Engineer: The target is the Ryanodine receptor Ryr domain-containing protein from Alphaproteobacteria, possibly just one domain of it. The binder is a 64-residue minibinder.
Target sequence: MVQDSEAEILVIARVMHEAVRAFQAAHNQEAIPHWKKAPNWMKKASVEGARFRIENPDASESAQHDQWMQEKKDNGWVYGPIKDQKAKTHPLLIPYKELPLIERQKDALVAGIITALTKAL
Starting binder sequence: SEEEEFEAAFRALEREFRRAMFELLGDPRKAEKMRRSPRFREGMREVRAALREELPKLRRLRRR

Modelled complex:
Amino acid sequence: MVQDSEAEILVIARVMHEAVRAFQAAHNQEAIPHWKKAPNWMKKASVEGARFRIENPDASESAQHDQWMQEKKDNGWVYGPIKDQKAKTHPLLIPYKELPLIERQKDALVAGIITALTKAL
Amino acid sequence: SEEEEFEAAFRALEREFRRAMFELLGDPRKAEKMRRSPRFREGMREVRAALREELPKLRRLRRR
Repeated sequence: MVQDSEAEILVIARVMHEAVRAFQAAHNQEAIPHWKKAPNWMKKASVEGARFRIENPDASESAQHDQWMQEKKDNGWVYGPIKDQKAKTHPLLIPYKELPLIERQKDALVAGIITALTKAL
Repeated sequence: SEEEEFEAAFRALEREFRRAMFELLGDPRKAEKMRRSPRFREGMREVRAALREELPKLRRLRRR
């Protein structure tokens, strides 16, 4: 059952998801699908990202990336120059400071949007 | 009003996009050009639509 706080996280996650898609499209990256067409695992990822920021408003700039990396490593993922679901490799499994600027700015955008939505409400 | 709250929320989202683009591109003219691009404007229309659909739900959850 979704509690009030879970419903709020879901609402914010959808808006955040569409914002990430717009960012990716604007920078000629491969954009994630529309929320309505996104697979459940992708919707869950958006929800968990929003939850993390809502529950950890004082978290460091790198905290979301660090947490994502740990979850990937816990599930057997390692660094590889090409993302490969079968091999469980991902090119962003590197320290936050080494992330390309575009990835750091995407993380910063997500954090800013979640903060703006919680303040507007 | 509900419309004023929506517009404030959407303008806040626009500010975050503008900041991210400026920081990424490092050139205000390039950032403005991207902000005006059809691809970004289409994306922002979809963000606006999502916010318009979802914000009333969040408001109702927080009432009383």
What does the binder face?

Analyst: A mostly helical surface. Its greasy part includes the target's Val11, Ala19, Ala22, Ala26, Leu109, Ile113 and Leu117. Charged Glu8, Arg14 and Glu18 lie among these, with polar His27, Asn28 and His34 towards one end and Leu121 in a loop. Binder helices 1 and 3 supply most contacts, and helix 2 adds Met34. Structures and effects alike are computed, not measured: each effect comes from comparing how a structure prediction model rates the interface before and after a change.

Engineer: Start with helix 3, where Leu58 touches the target's Glu8, Val11 and Leu121. Does Leu58Phe leave binding intact?

Analyst: No, it is predicted to impair binding, so the starting design remains the running best. The model does not place Phe58 with confidence, so its contacts can't be read. The larger aromatic ring may simply fit poorly where leucine sat.

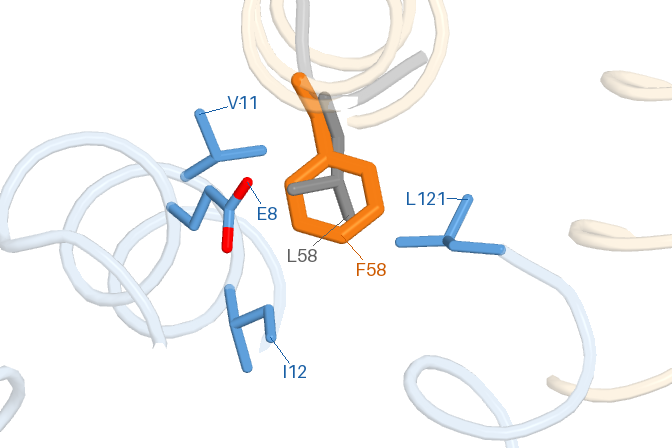
Close-up of Leu58Phe, old side chain gray and new one orange, with the target's Glu8, Val11, Ile12 and Leu121 in blue. These views use one predicted model apiece and draw its polar contacts as dashes; the text counts only contacts that most of the models share.

Engineer: May I ask whether the Glu23His/Glu54Thr variant binds more or less avidly than the running best?

Analyst: Less avidly, by prediction, and it is set aside. On helix 1, Glu23 touches the target's Gln105; on helix 3, Glu54 forms a salt bridge with the target's Arg14 and packs against Val11 and Val15. Neither replacement is placed reliably. Threonine has no charge to offer Arg14, a likely cost, but the pair can't be separated here.

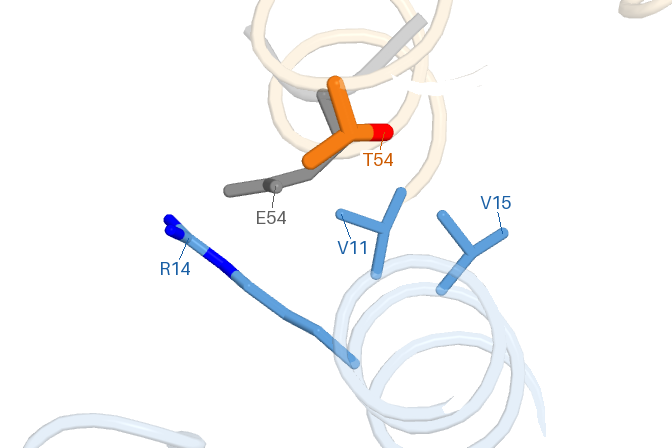
Close-up of Glu54Thr, with the target's Val11, Arg14 and Val15.

Engineer: Is the binder improved by Leu55Phe/Leu58Ile, both on helix 3?

Analyst: It appears so; modelled binding is better, and this variant becomes the running best. Leu55 packs against the target's Leu121, whereas Phe55 only grazes Ala120. Ile58 keeps Val11 and Leu121 but gives up Glu8. Those contacts don't explain the gain, nor show which mutation brings it.

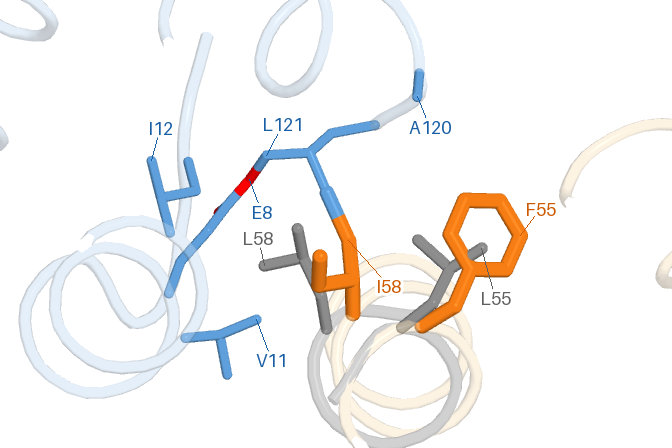
Close-up of Leu55Phe/Leu58Ile, with the target's Glu8, Val11, Ile12, Ala120 and Leu121.

Engineer: Does Ala9Tyr/Arg64Leu leave binding intact? One is on helix 1, the other in the tail loop.

Analyst: No, the predicted loss is large, and the running best stands. Ala9 lies lightly against the target's Ala120, and Arg64 just reaches Asp4. Neither new side chain has a dependable position. Tyrosine's bulk and the lost positive charge near Asp4 are both plausible causes.

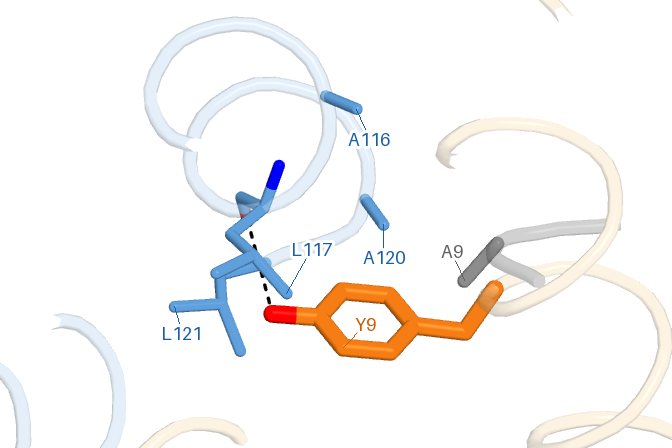
Close-up of Ala9Tyr, with the target's Ala116, Leu117, Ala120 and Leu121.

Engineer: May I ask how Glu53Leu/Lys57Met, on helix 3, compares with the running best: more avid or less?

Analyst: Far less avid, by prediction, so it is dropped. Glu53 pairs with the target's Arg14, and Lys57 lies along Val11. The new side chains are too uncertain to interpret, but leucine cannot replace the salt bridge to Arg14. What Lys57Met contributes is unresolved.

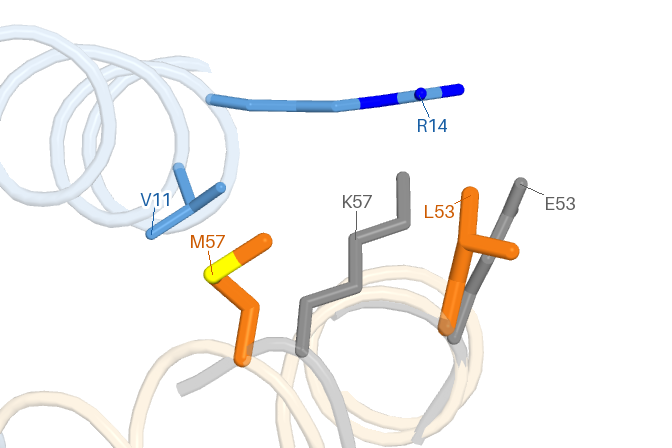
Close-up of Glu53Leu/Lys57Met, with the target's Val11 and Arg14.

Engineer: Is the binder improved by Glu23Arg/Glu54Asn?

Analyst: It appears not; binding is expected to worsen, and the running best is kept. Arg23 still packs against the target's Gln105. Asn54 keeps Val11 but loses Val15 and the salt bridge with Arg14. Losing that charge pair is a reasonable suspect, as with threonine at 54, though position 23 changes both times.

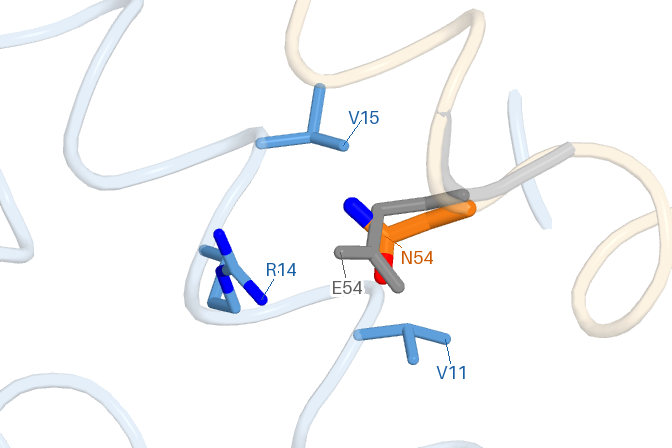
Close-up of Glu54Asn, with the target's Val11, Arg14 and Val15.

Engineer: Does Met34Arg, on helix 2, leave binding intact?

Analyst: Yes, and it improves it: the predicted gain is large, and Arg34 is carried forward. Met34 packs against the target's Ala26 and His27. Arginine keeps both contacts and adds a hydrogen bond to His27, which probably helps because methionine can't make one. Elsewhere, the binder's Glu53 also gains a salt bridge with the target's Lys36.

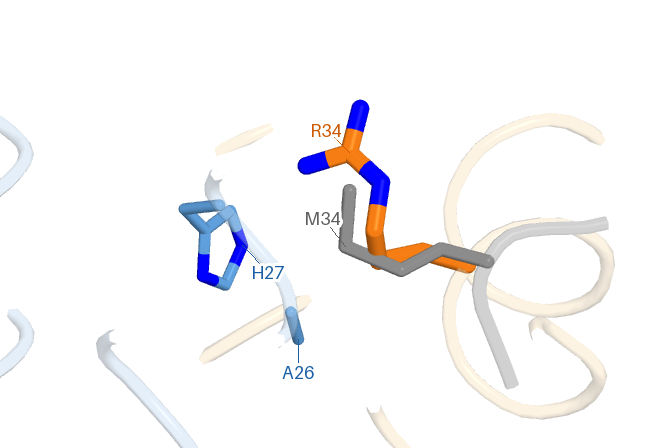
Close-up of Met34Arg, with the target's Ala26 and His27.

Engineer: May I ask whether Arg19Gln, on helix 1, makes the binder more or less avid than the running best?

Analyst: Much less avid, in the model's estimate, and it is rejected. Arg19 lies lightly against the target's Ala108 and Gly112; Gln19 holds no steady contact with the target. Glutamine is shorter and uncharged, so it probably can't reach what arginine reaches.

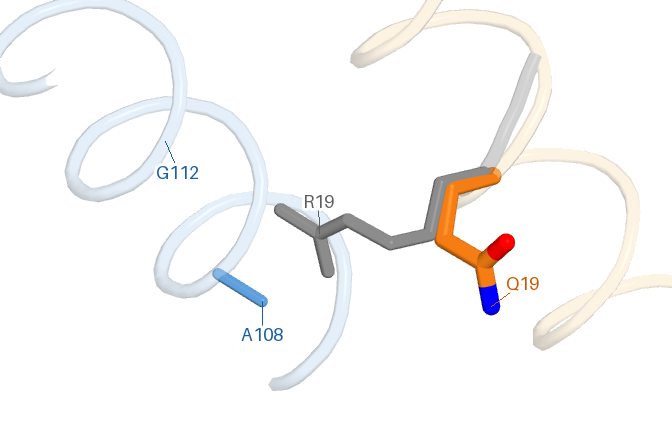
Close-up of Arg19Gln, with the target's Ala108 and Gly112.

Engineer: Is the binder improved by Phe40Gln/Glu46Lys, on helix 3?

Analyst: It appears not; predicted binding worsens greatly, and the running best is unchanged. Phe40 packs against the target's Ala22 and Ala26, and Glu46 against His34. Neither replacement is confidently positioned. Polar glutamine is a poor match for two alanines, but the reversed charge at 46 may matter too.

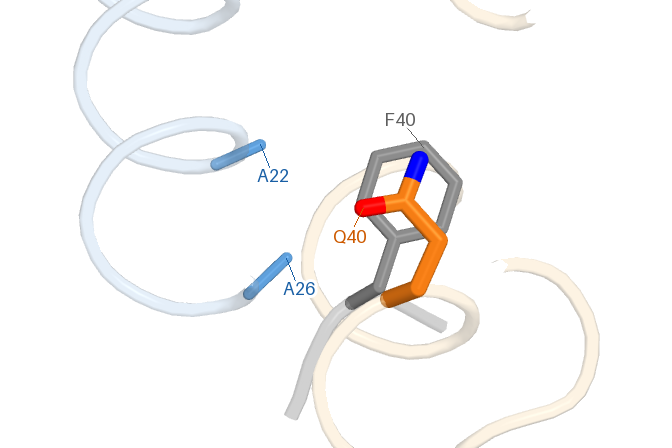
Close-up of Phe40Gln, with the target's Ala22 and Ala26.

Engineer: Does Ala9Val leave binding intact?

Analyst: Yes, essentially untouched, by prediction; with no gain, Ala9 stays. Val9 packs more fully against the target's Ala120 than alanine does, yet that brings no visible benefit. A modest increase in size is evidently tolerated here.

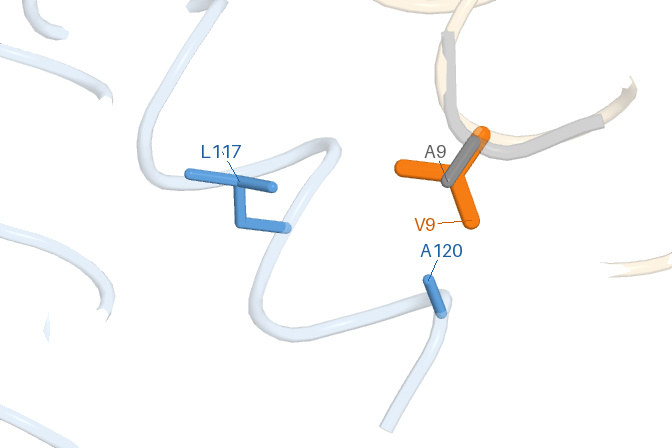
Close-up of Ala9Val, with the target's Leu117 and Ala120.

Engineer: May I ask about Lys57Val/Ile58Val: more avid than the running best, or less?

Analyst: Far less avid, as modelled, so it goes no further. Val58 keeps the target's Val11 and Leu121, but Val57 loses Lys57's contact with Val11, and the binder's Glu53 loses its salt bridge with Lys36. The short valine at 57 probably reaches too little, though the two mutations come together.

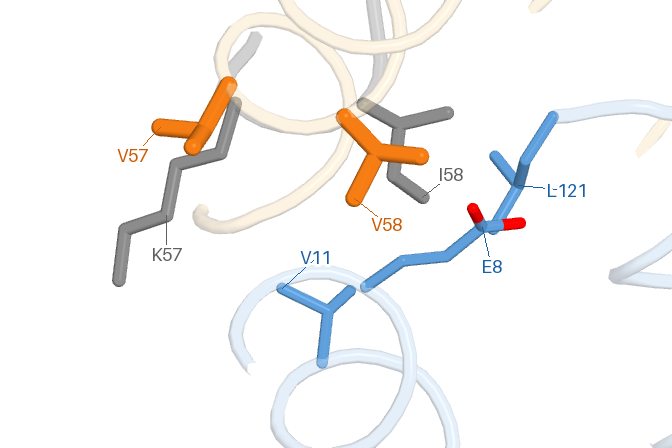
Close-up of Lys57Val/Ile58Val, with the target's Glu8, Val11 and Leu121.

Engineer: Is the binder improved by Leu61Ile, near the end of helix 3?

Analyst: It appears not; a large loss is predicted, and Leu61 stays. Leucine touches the target's Asp4, Ala7 and Glu8, while isoleucine keeps only Ala7. The two are equally greasy, so shape, not polarity, is the likely issue.

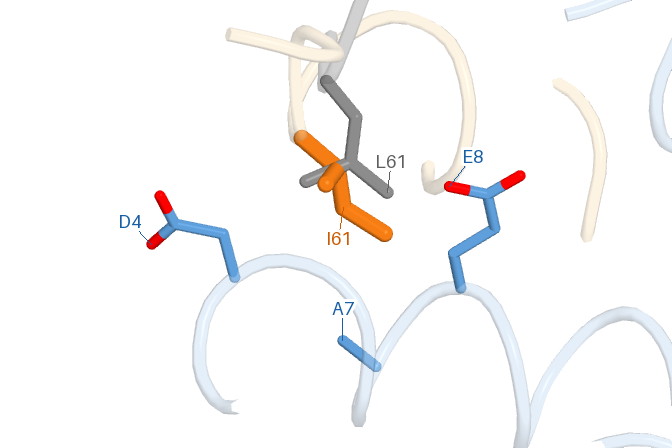
Close-up of Leu61Ile, with the target's Asp4, Ala7 and Glu8.

Engineer: Does Leu24Ser/Leu61Trp, on helices 1 and 3, leave binding intact?

Analyst: No, it is predicted to impair binding severely, and the running best holds. Ser24 gains a hydrogen bond to the target's His27 but loses Leu101. Trp61 bonds to Glu8 and reaches Thr118 but leaves Asp4 and Ala7. Meanwhile the binder's Arg34 loses its contacts with His27. New hydrogen bonds evidently don't compensate, whichever mutation costs more.

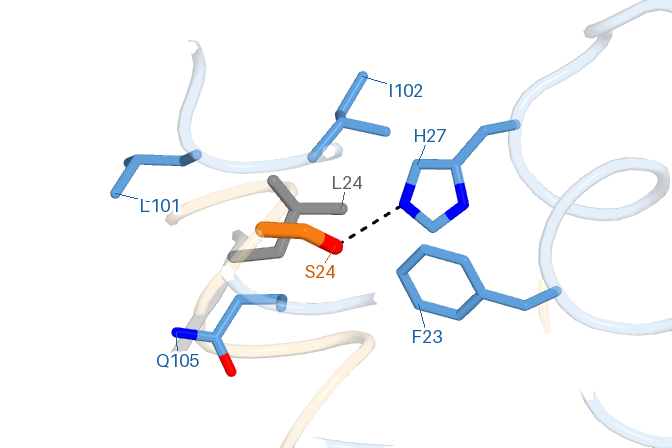
Close-up of Leu24Ser, with the target's Phe23, His27, Leu101, Ile102 and Gln105.

Engineer: May I ask whether Glu23Ser alone binds more or less avidly than the running best?

Analyst: Equally avidly, by prediction, so Glu23 is retained. Serine still packs against the target's Gln105. The charge at 23 seems dispensable, which shifts suspicion towards position 54 in the two earlier pairs, without proving it for histidine or arginine.

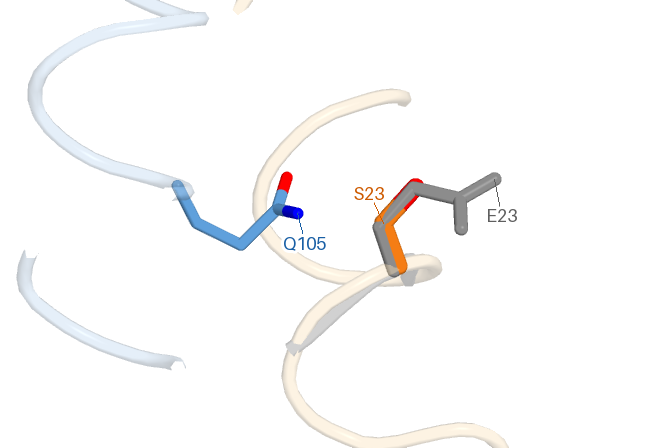
Close-up of Glu23Ser, with the target's Gln105.

Engineer: Is the binder improved by Glu32Ala, on helix 2?

Analyst: It appears not; nothing changes in the prediction, and the running best stays. Neither glutamate nor alanine has a steady contact with the target, which fits the flat result.

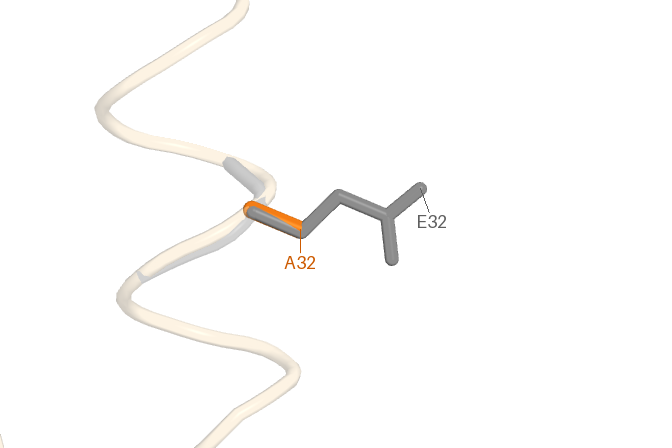
Close-up of Glu32Ala, with no target residue near enough to be drawn.

Engineer: Does Arg62Phe, on helix 3, leave binding intact?

Analyst: No, predicted binding is far weaker, and Arg62 stays. Arginine packs against the target's Leu121 and hydrogen-bonds to its backbone. Phe62 packs against Glu8 and Leu121 but loses that bond. Greasy contact alone seems insufficient here.

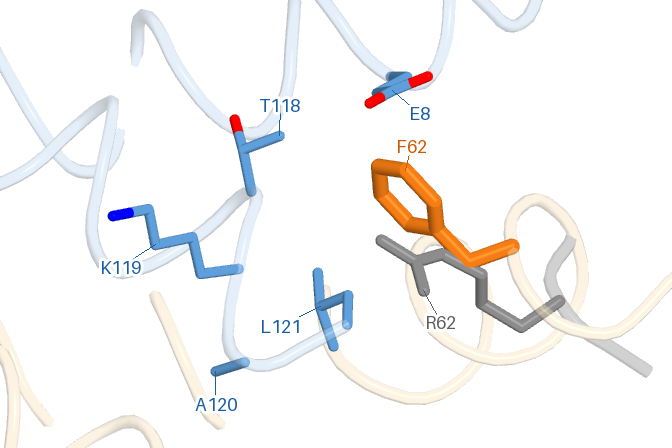
Close-up of Arg62Phe, with the target's Glu8, Thr118, Lys119, Ala120 and Leu121.

Engineer: May I ask about Ile58Leu/Arg63His: more avid than the running best, or less?

Analyst: More avid, by prediction, and it becomes the new running best. Leu58 keeps the target's Val11 and Leu121, while residue 63, in the tail loop, has no steady contact before or after. Around them, the binder's Glu5 and Arg59 now pack against Leu121, and Arg62 hydrogen-bonds to the backbone of Leu117. The split between the two mutations is unknown.

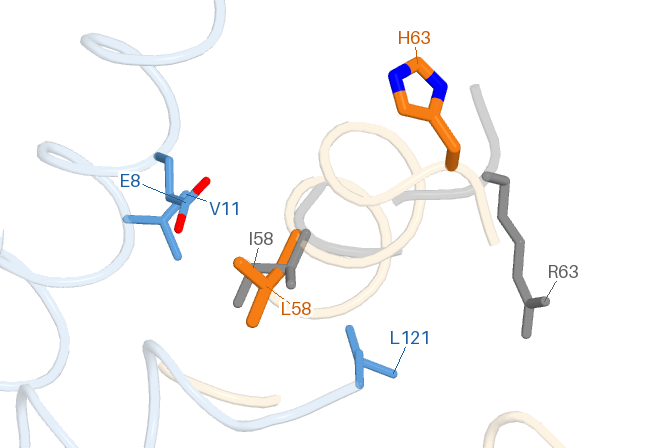
Close-up of Ile58Leu/Arg63His, with the target's Glu8, Val11 and Leu121.

Engineer: Is the binder improved by Glu5Trp/Arg62Phe?

Analyst: It appears not; binding is computed to be much worse, and the running best remains. Trp5 trades the target's Leu121 for Ala120. Phe62 loses a salt bridge with Glu8 and hydrogen bonds to the backbone of Leu117, Thr118 and Ala120. Arg62Phe also fails alone, so it probably accounts for much of this; Glu5Trp is untested by itself.

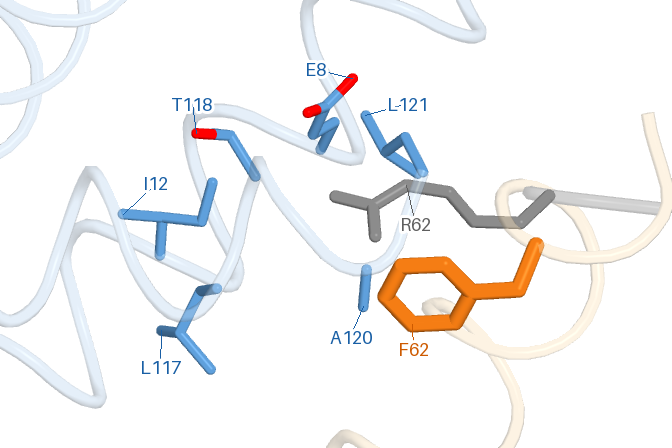
Close-up of Arg62Phe in the Glu5Trp/Arg62Phe variant, with the target's Glu8, Ile12, Leu117, Thr118, Ala120 and Leu121.

Engineer: Does Arg34Met/Phe40Leu leave binding intact?

Analyst: No, a large loss is predicted, and the variant is discarded. Met34 keeps the target's Ala26 and His27 but not the hydrogen bond to His27, mirroring the earlier gain from arginine. Leu40 still packs against Ala22 and Ala26, so its share is unclear.

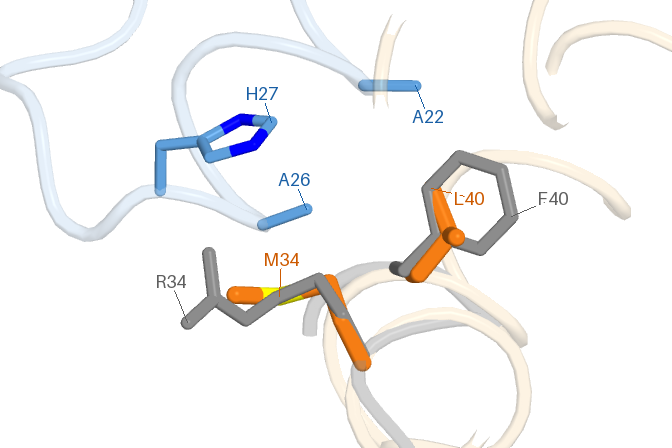
Close-up of Arg34Met/Phe40Leu, with the target's Ala22, Ala26 and His27.

Engineer: Which design is best overall, then?

Analyst: The one carrying Met34Arg, Leu55Phe and Arg63His relative to the start, with Leu58 restored. It is predicted to bind far better than the starting design.
Final binder sequence: SEEEEFEAAFRALEREFRRAMFELLGDPRKAEKRRRSPRFREGMREVRAALREEFPKLRRLRHR

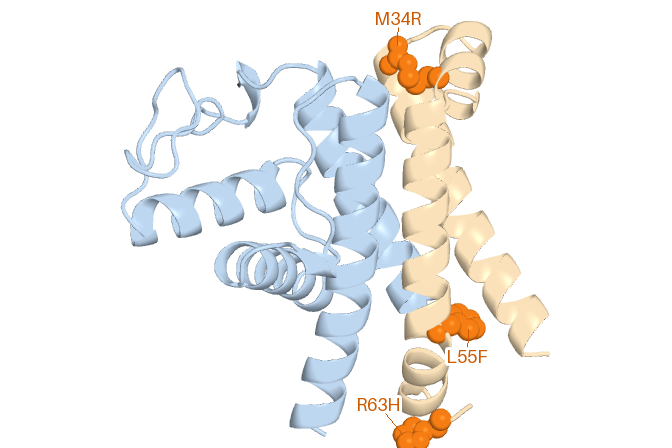
The whole final complex, target pale blue and binder pale orange, with the side chains that differ from the start as orange spheres.

Engineer: What does this target want from a binder?

Analyst: The predictions favor long, positively charged side chains at three places: Arg19 near the target's Ala108, Arg34 at His27, and Arg62 at Glu8 and the backbone around Leu121. Arg34 and Arg62 have the clearest support. Facing the target's Arg14, they favor keeping acids at 53 and 54, though every test there includes a second mutation.

Leucine suits 61, where isoleucine alone costs a lot, and 58, where phenylalanine does harm and isoleucine looks second best. Phe40 is best kept against the target's alanines, Leu24 near His27 and Leu101, and Lys57 along Val11; again, only paired changes test these. Phe55 arrives in a favorable pair, so its own value is likely but unproven.

Positions 9, 23 and 32 tolerate small changes and offer little to gain. What to avoid is swapping a charged contact for a greasy one, or assuming that a new hydrogen bond repays lost packing.